Reading a Binder's Interface Through Its Mutants: Response Regulator Transcription Factor from Caldilineaceae

The target is a response regulator transcription factor from Caldilineaceae; the sequence shown may be one domain of it.

Target sequence: MASQTILVIEDEASTSKLLSHILRREGYQVHTARTGPEGLRLAHEVQPDLIILDIVLPGMDGYEVCRYLRADPDTEKVPILMLTAMGRPADQRVGFEMGADDYITKPFVLADLLNRIRSIFFFSNSSIF

Starting binder sequence: QEEEGSEEEEEEEEEERELVRYQMRNLAVAIRGYLEKLAKVKSGEATDDEVEEAKADALRIKIYKRRLRRYYARQQ

A model of the two together, with the target as the first chain:
């Protein structure tokens, strides 16, 4: 658990830096991407244990990234936590239908984010046979 | 290793119990939200947003229930 790798796909620099700092302090190995295509490349190279994915990205949006991740056998099982300022109910429904494992709207409470990450890791590890 | 392992094992078990309680609470919140919106749908009082919220809650319930079912199946 303590050595797990998280890929953060987020174009907003202050959010990316904040998440990276906090997650590294919690003991995670963290990689960051600022665009969808960079995120897809790193997902293959790094093979993260969790992807935190902002919906609003320049060019390829987070829904499209999620679709590509789920269509590729190398990444299809990687848990995805969506993080976005766009919390409209239809957007949340679409995210879950595209294969997201959980969804958090910005602004978020840090403890809730960390608990959702821990929960995803805990239940994902126990569910794989 | 045995006594040190016992303390670490106890701390891990408590953390695991906290994560299960957290997941159970999130499931309960999703179910309550779903049922409240479903009641509005039945009475014809639901907004379009509330209909979409109910659909999202139903999907969230499915995900959370699957997590807990798999966990408890491994406890058998």
């Amino acid at each position: 658990m303590a050595s797990q790798t998280i890929l953060v796909i987020e174009d907003e620099a202050s959010t990316s830096k904040l998440l990276s700092h906090i997650l590294r302090r919690e003991g995670y190995q963290v990689h960051t991407a600022r665009t969808g295509p960079e995120g897809l490349r790193l997902a293959h190279e790094v093979q993260p244990d969790l992807i935190i994915l902002d919906i609003v990205l320049p060019g390829m949006d987070g829904y499209e990234v999620c679709r590509y991740l789920r269509a590729d056998p190398d990444t299809e099982k990687v848990p995805i936590l969506m993080l976005t300022a766009m919390g409209r109910p239809a957007d949340q429904r679409v995210g879950f239908e595209m294969g997201a494992d959980d969804y958090i709207t910005k602004p978020f409470v840090l403890a809730d984010l960390l608990n959702r990450i821990r929960s995803i890791f805990f239940f994902s590890n126990s569910s794989i046979f | 290793q045995e006594e040190e392992g016992s303390e670490e094992e106890e701390e891990e078990e408590e953390e695991e119990r906290e994560l299960v309680r957290y997941q159970m609470r999130n499931l309960a919140v999703a179910i309550r939200g779903y049922l409240e919106k479903l009641a509005k749908v039945k009475s014809g009082e639901a907004t379009d947003d509330e209909v979409e919220e109910a659909k999202a809650d139903a999907l969230r319930i499915k995900i959370y229930k699957r997590r807990l079912r798999r966990y408890y199946a491994r406890q058998q």

Every structure and every binding effect described here is computed by a model, and none has been measured at the bench.

1. Problem: The starting binder is the first working design. Ile63 sits on its second helix, and the swap is Ile63Ala. Is this mutant predicted to retain less affinity for the target than the working design? Solution: Yes, it is predicted to retain far less, so the working design stays. Ile63 rests against the target's Phe96, and with alanine the model finds no reliable placement at the site. Alanine is probably too small to fill the space beside that ring.

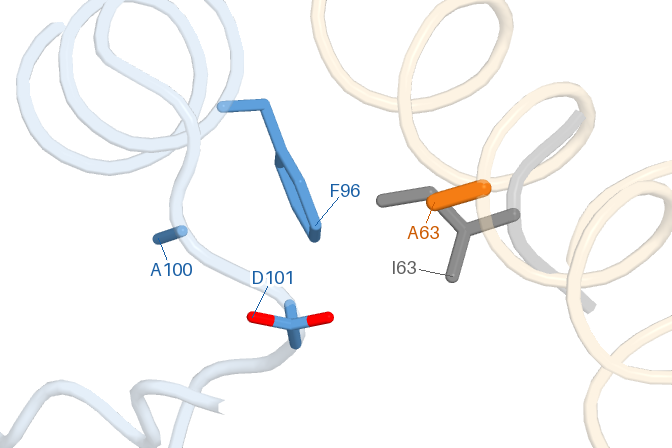
Ile63Ala beside target residues Phe96, Ala100 and Asp101, with the old side chain gray, the new one orange and the target blue. Dashes in these pictures mark polar contacts in a single prediction; the text follows the consensus of the predictions, so the two can differ.

2. Problem: Two swaps come together: Leu19Glu on the binder's first helix and Arg74Tyr near the end of the second. Should this mutant go into the affinity-maturation round? Solution: No; it is predicted to undermine binding badly, and the working design is kept. Leu19 packs against the target's Arg118 and Phe122, while Arg74 lies along Ser126 and Ser127 and hydrogen-bonds to the backbone of Ser127. The mutant has no dependable modelled pose. A charged glutamate is likely a poor partner for Phe122, but the pair can't be separated.

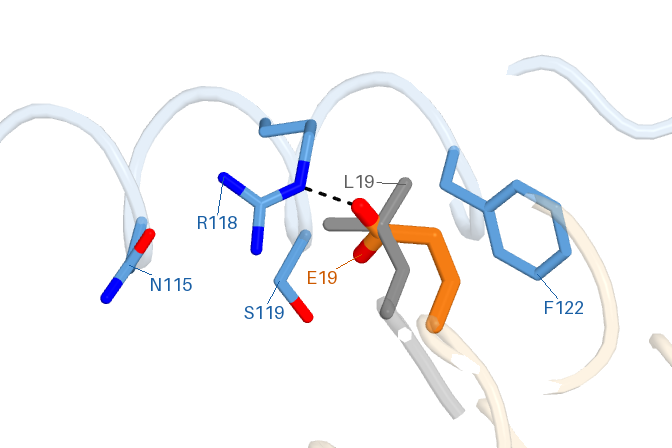
Leu19Glu near target residues Asn115, Arg118, Ser119 and Phe122.

3. Problem: On the second helix, Glu52Ile is combined with Leu68Asn. Is the mutant predicted to bind the target more tightly than the working design does? Solution: No, far less tightly, so nothing carries forward. Glu52 forms a salt bridge with the target's Arg93 and packs on Pro89 and Ala90; Leu68 packs on Phe123. The mutant's placement can't be trusted. Isoleucine has no charge to offer Arg93, and asparagine is more polar than Phe123 would seem to favor; either could be behind the predicted loss.

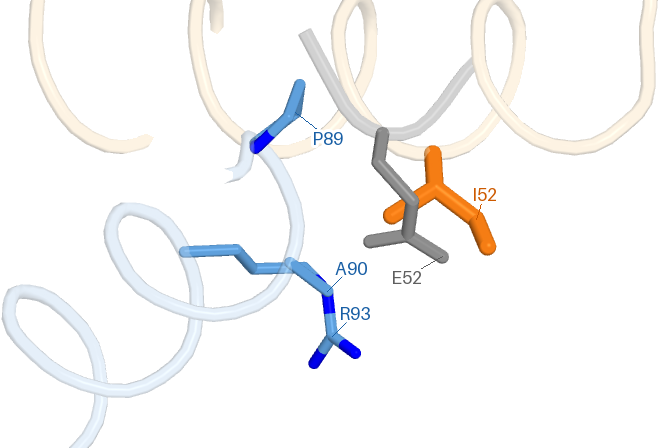
Glu52Ile, laid onto the earlier design's pose, with target residues Pro89, Ala90 and Arg93.

4. Problem: Position 52 is swapped again, now Glu52Gln, along with Leu59His one face further down the same helix. Does this mutant retain less predicted affinity than the working design? Solution: Yes, it is predicted to retain less, and the working design stands. Gln52 still packs on the target's Pro89 and Ala90, but a hydrogen bond to Arg93 replaces the salt bridge. His59 keeps the contact with Phe96 that Leu59 made. Elsewhere, Ala56 loses Gln92 and Arg74 gains a hydrogen bond to Ser126. Loss of the negative charge beside Arg93 may contribute, though His59 is not excluded.

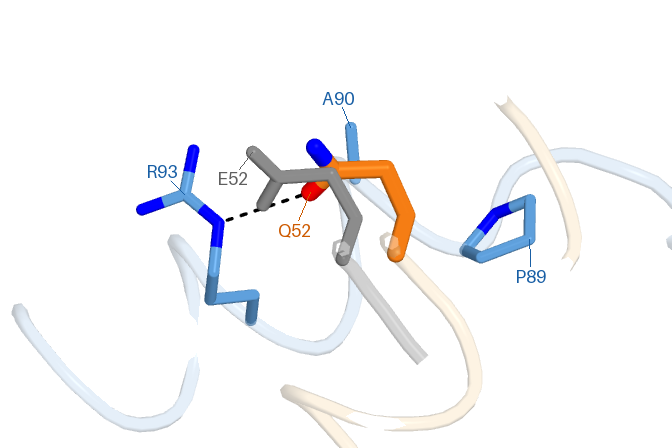
Glu52Gln with target residues Pro89, Ala90 and Arg93.

5. Problem: The swap is Ile63Trp, on the second helix. Should it go into the affinity-maturation round? Solution: No; it is predicted to undermine binding severely, and the working design is unchanged. Ile63 packs on the target's Phe96, yet the tryptophan mutant yields no pose worth relying on. Since the smaller alanine also fares badly here, the likeliest reading is that this spot is particular about size, and tryptophan is too bulky.

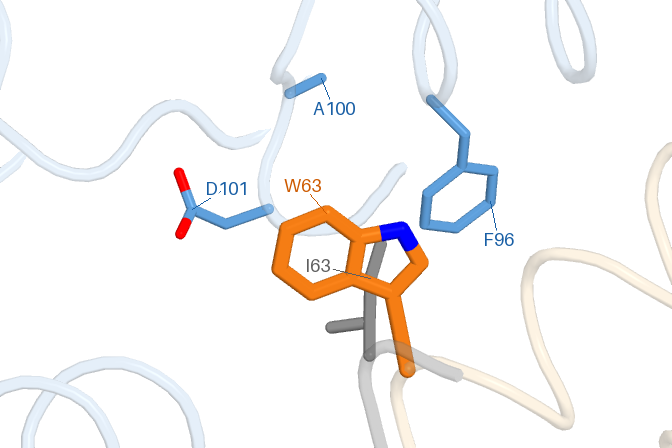
Ile63Trp near target residues Phe96, Ala100 and Asp101.

6. Problem: Gln23Arg on the first helix is paired with Glu52Asp on the second. Is this mutant predicted to bind more tightly than the working design? Solution: No, far less tightly; the working design remains. Gln23 hydrogen-bonds to the target's Ser119 and packs on Phe123, and Glu52 bridges to Arg93. No trustworthy pose emerges for the mutant. Asp52 would keep the negative charge, whereas Arg23 brings a new positive one near Arg116 and Arg118, which may repel it.

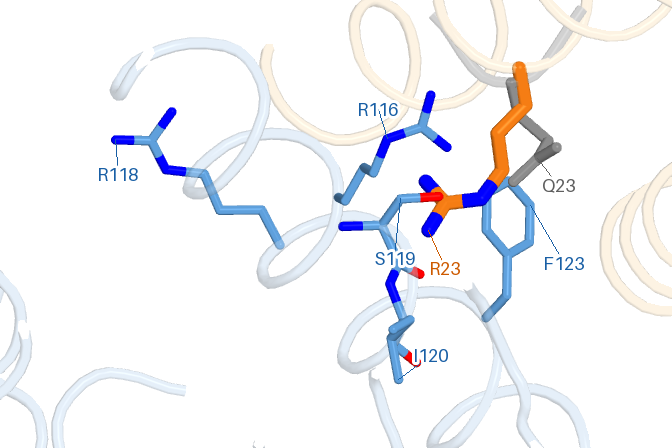
Gln23Arg, laid onto the earlier design's pose, near target residues Arg116, Arg118, Ser119, Ile120 and Phe123.

7. Problem: Gly5Leu in the leading loop and Met24Ala on the first helix are made together. Neither original residue has a steady contact with the target. Does the mutant retain less predicted affinity than the working design? Solution: No, it is predicted to hold more, and both swaps carry forward. Leu5 and Ala24 don't touch the target steadily either. Arg60 gains a salt bridge with the target's Asp102, while also lying near the like-charged Arg116. How two swaps away from the interface would bring this about is not explained by the contacts.

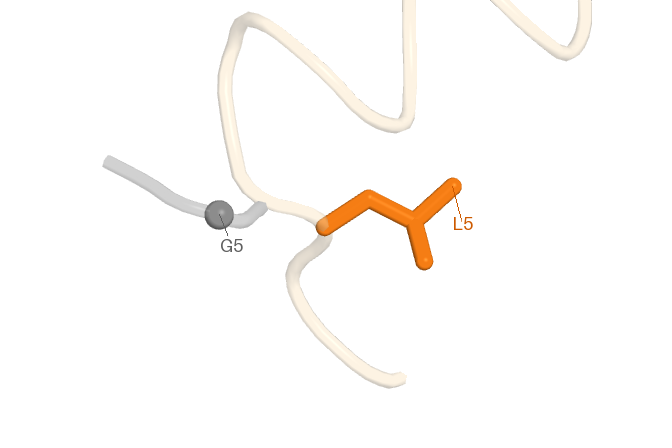
Gly5Leu, with the old binder laid onto the new pose and no target residue close enough to be drawn.

8. Problem: To the updated working design come Gln23Trp on the first helix and Ile63Lys on the second. Should this mutant enter the affinity-maturation round? Solution: No; it is predicted to undermine binding heavily, and neither swap is kept. Gln23 now packs on the target's Phe123, and Ile63 on Phe96. With both changed, the modelled placement is unreliable. A charged lysine is likely unsuited to the greasy contact with Phe96; Trp23's share is unknown.

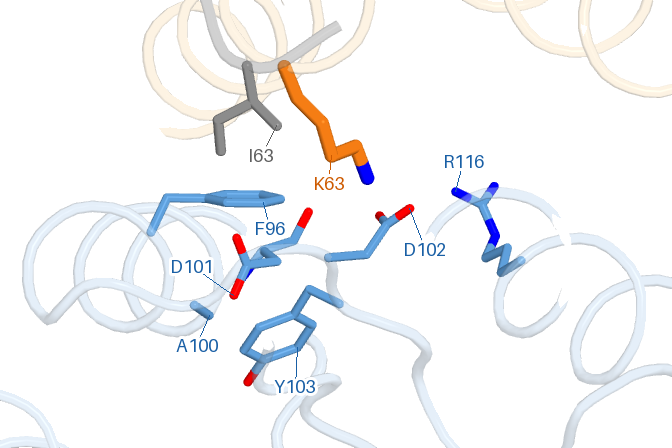
Ile63Lys, laid onto the earlier design's pose, near target residues Phe96, Ala100, Asp101, Asp102, Tyr103 and Arg116.

9. Problem: Glu52Asp is now made by itself. Is the mutant predicted to bind more tightly than the working design does? Solution: Yes, more tightly, and Asp52 joins the working design. It keeps everything Glu52 had: packing on the target's Pro89, Ala90 and Arg93, and the salt bridge with Arg93. Around it, Tyr22 gains a hydrogen bond to the backbone of Asp112, Ile63 reaches Asp101, and Lys55 no longer crowds Arg93, though Val20 loses Phe122. The retained charge suits Arg93; why the shorter acid should do better is not clear from its own contacts.

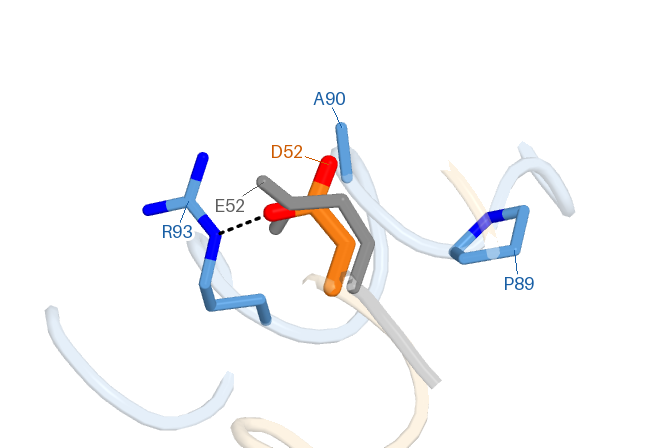
Glu52Asp with target residues Pro89, Ala90 and Arg93.

10. Problem: Leu19Ile on the first helix comes with Arg67Phe on the second. Does this mutant retain less predicted affinity than the working design? Solution: Yes, it is predicted to retain far less, so the working design holds. Leu19 packs on the target's Arg118 and Phe122. Arg67 forms a salt bridge with Asp102, hydrogen-bonds to the backbone of Asp101 and packs on Phe123. The mutant has no credible pose. Phenylalanine can't replace a positive charge facing Asp102, which is a plausible cause, but Ile19 is not cleared.

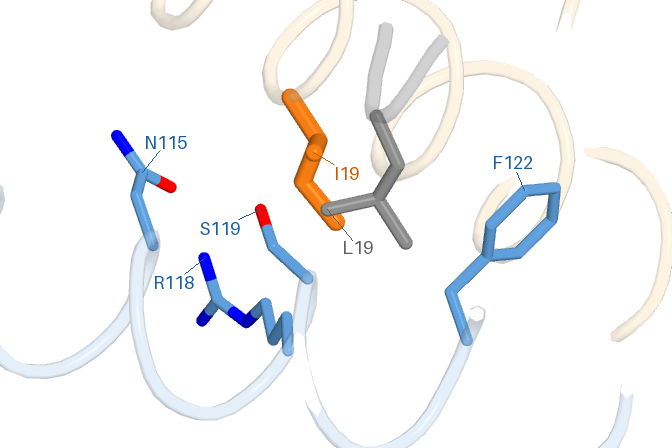
Leu19Ile near target residues Asn115, Arg118, Ser119 and Phe122.

11. Problem: Ala56Arg places a long, charged side chain on the second helix. Should it go into the affinity-maturation round? Solution: No; it is predicted to undermine binding greatly, and Ala56 stays. Ala56 packs on the target's Gln92 and Arg93. Arg56 instead makes only glancing contact with Tyr63, Thr84, Arg88, Pro89 and Ala90, while Asp49 loses Pro89 and Asp52 loses its packing on Arg93. A positive charge close to Arg88 is probably unwelcome.

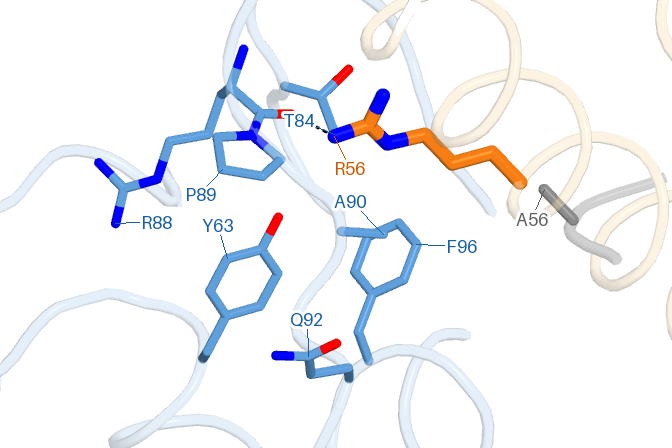
Ala56Arg near target residues Tyr63, Thr84, Arg88, Pro89, Ala90, Gln92 and Phe96.

12. Problem: Tyr64Phe and Leu68Met are both on the second helix. Is this mutant predicted to bind more tightly than the working design? Solution: No, far less tightly, and neither swap is adopted. Tyr64 hydrogen-bonds to the target's Asp102 and Arg116, and Leu68 packs on Phe123. The model can't place the mutant convincingly. Phenylalanine lacks the hydroxyl, so losing those polar contacts is a reasonable suspicion; Met68 remains a possible contributor.

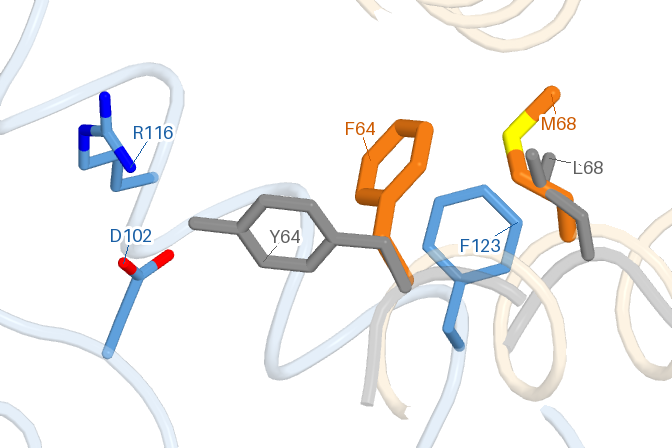
Tyr64Phe and Leu68Met, laid onto the earlier design's pose, near target residues Asp102, Arg116 and Phe123.

13. Problem: Tyr71Lys and Arg74Ser alter the far end of the second helix. Does the mutant retain less predicted affinity than the working design? Solution: Yes, it is predicted to retain far less; the working design is untouched. Tyr71 packs on the target's Phe122 and Phe123, while Arg74 only brushes Phe122, Phe123 and Ser126. No firm pose results. Swapping an aromatic ring for a charged chain beside two phenylalanines is the likelier fault, though the pair hides each share.

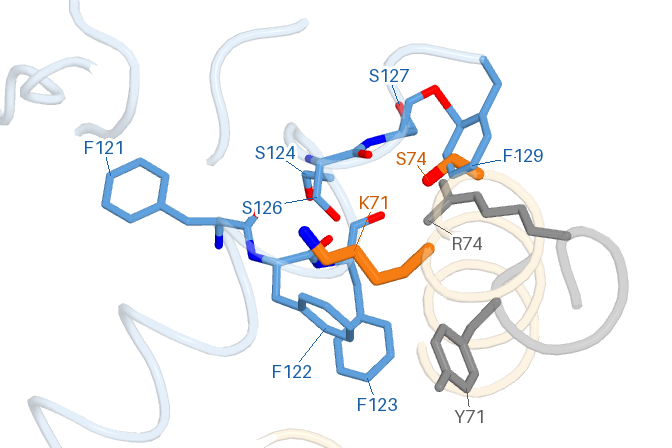
Arg74Ser and Tyr71Lys, laid onto the earlier design's pose, near target residues Phe121, Phe122, Phe123, Ser124, Ser126, Ser127 and Phe129.

14. Problem: Leu19Glu returns on the first helix, now with Arg60Met on the second. Should this mutant go into the affinity-maturation round? Solution: No; it is predicted to undermine binding sharply, and the working design continues. Leu19 packs on the target's Arg118 and Phe122; Arg60 hydrogen-bonds to Gln92 and packs on Phe96. Again the mutant's position is unresolved. Glu19 has now been in two such failures, which fits a charge being unwelcome by Phe122, but it has never been tried alone.

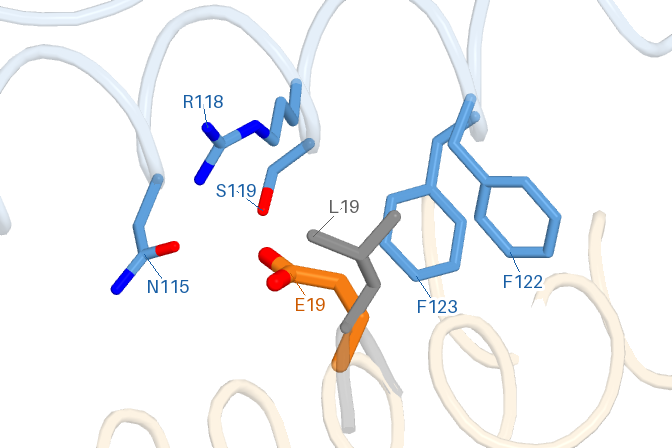
Leu19Glu, laid onto the earlier design's pose, near target residues Asn115, Arg118, Ser119, Phe122 and Phe123.

15. Problem: Asp52Ile and Ile63Asn are combined on the second helix. Is the mutant predicted to bind more tightly than the working design? Solution: No, far less tightly, so both original residues stay. Asp52 holds the salt bridge with the target's Arg93, and Ile63 packs on Phe96 and Asp101. The mutant gives no secure pose. One swap removes a charge and the other puts a polar group by Phe96; both probably hurt, in unknown proportion.

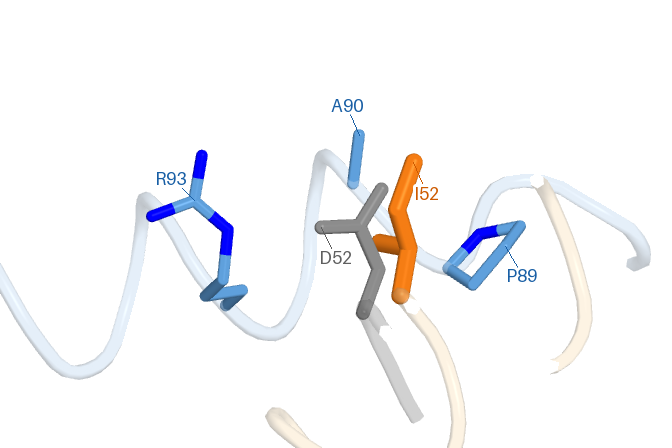
Asp52Ile with target residues Pro89, Ala90 and Arg93.

16. Problem: Glu16Trp on the first helix joins Leu59Ala on the second. Does this mutant retain less predicted affinity than the working design? Solution: Yes, it is predicted to retain far less, and neither swap is carried on. Trp16 still packs on the target's Phe122, as Glu16 did. Ala59 keeps Phe96 but loses Glu97. Tyr22 drops its hydrogen bond to the backbone of Asp112, and Ala56 loses Arg93. Alanine's small size may cost packing, but these contacts don't account for so large a fall.

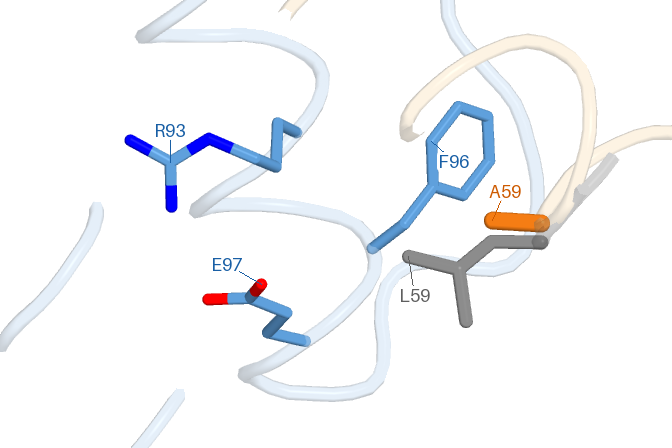
Leu59Ala near target residues Arg93, Phe96 and Glu97.

17. Problem: Leu59Met is made alone. Should it go into the affinity-maturation round? Solution: Optional; predicted binding seems about unaffected, and the working design keeps Leu59. Met59 still packs on the target's Phe96 but gives up Glu97, while Arg74 gains a hydrogen bond to Ser126. Both side chains are greasy and similar in size, which probably explains the near tie.

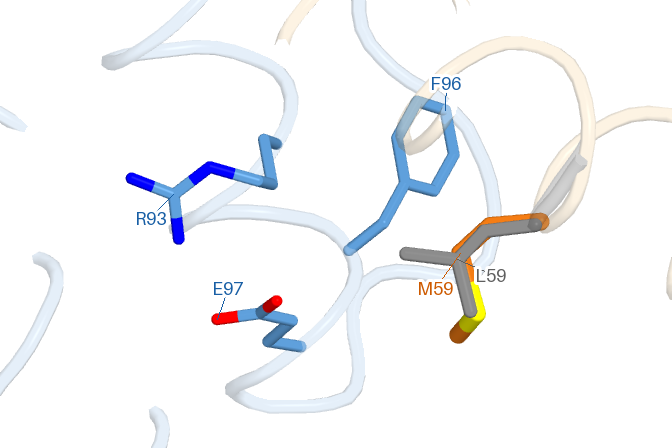
Leu59Met near target residues Arg93, Phe96 and Glu97.

18. Problem: Ala56Val and Tyr71Trp, both on the second helix, are made together. Is the mutant predicted to bind more tightly than the working design? Solution: Yes, more tightly, and both swaps carry forward. Val56 keeps the target's Gln92 and Arg93 and adds Phe96; Trp71 stays on Phe122 and Phe123. Arg60 trades its hydrogen bond to Gln92 for a salt bridge with Asp102 and a hydrogen bond to the backbone of Tyr103. Against that, Tyr22 loses its bond to the backbone of Asp112. Extra greasy surface at 56 probably helps, but the gain belongs to the pair.

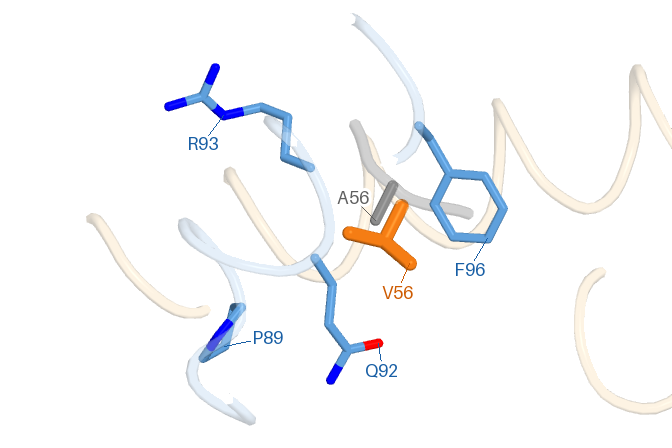
Ala56Val near target residues Pro89, Gln92, Arg93 and Phe96.

19. Problem: Glu53Met lies on the second helix. Does this mutant retain less predicted affinity than the working design? Solution: No, it is predicted to retain about the same, and Glu53 stays. Either residue packs on the target's Pro89. Glu53 has no charged partner on the target, so losing its charge probably costs little.

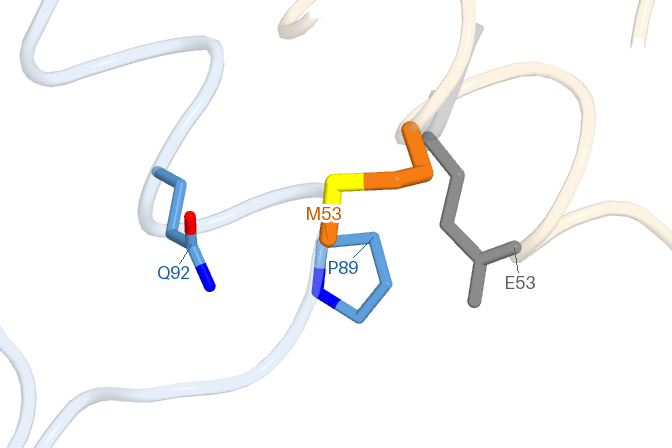
Glu53Met near target residues Pro89 and Gln92.

The best design overall is therefore the Ala56Val and Tyr71Trp mutant, which also carries Gly5Leu, Met24Ala and Glu52Asp. It is predicted to bind far better than the starting design.

Final binder sequence: QEEELSEEEEEEEEEERELVRYQARNLAVAIRGYLEKLAKVKSGEATDDEVDEAKVDALRIKIYKRRLRRWYARQQ

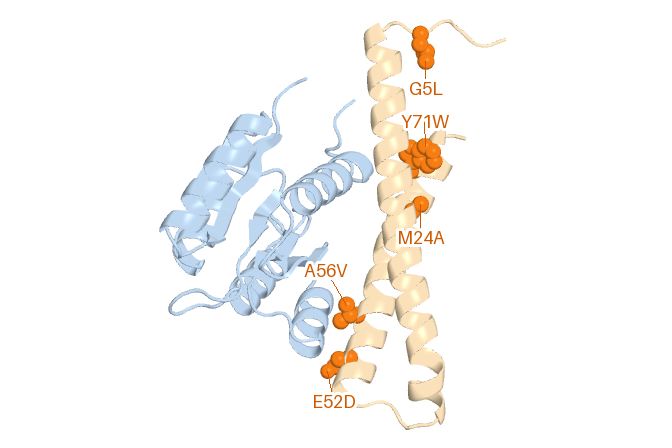
The whole final complex, with the target pale blue, the binder pale orange and the side chains that differ from the start as orange spheres.

What this target wants from a binder

The predictions favor a second helix that lays greasy side chains along the target's Phe96. Position 63 is the strictest: isoleucine is favored, alanine and tryptophan each fail alone, and lysine and asparagine fail in pairs. Position 59 accepts leucine or methionine about equally. Position 56 seems to suit a small or modest greasy residue, with valine favored alongside Trp71, and arginine is to be avoided.

Position 52 wants an acid facing Arg93, with aspartate predicted better than glutamate; the neutral replacements all did worse, though always with a companion swap. Around Phe122 and Phe123, the predictions favor an aromatic at 71 and leucines at 19 and 68, and advise against charge at 19 or 71. Arg67 and Tyr64, which meet Asp102, are best kept. These lessons rest on paired swaps, so they are less certain. Gln23 is also safer left alone: Arg23 failed beside Asp52, which was later favored by itself, although in a slightly different background.

Position 53 tolerates glutamate or methionine. Finally, Gly5Leu with Met24Ala is a reminder that residues away from the interface can shift the prediction for reasons the contacts don't reveal.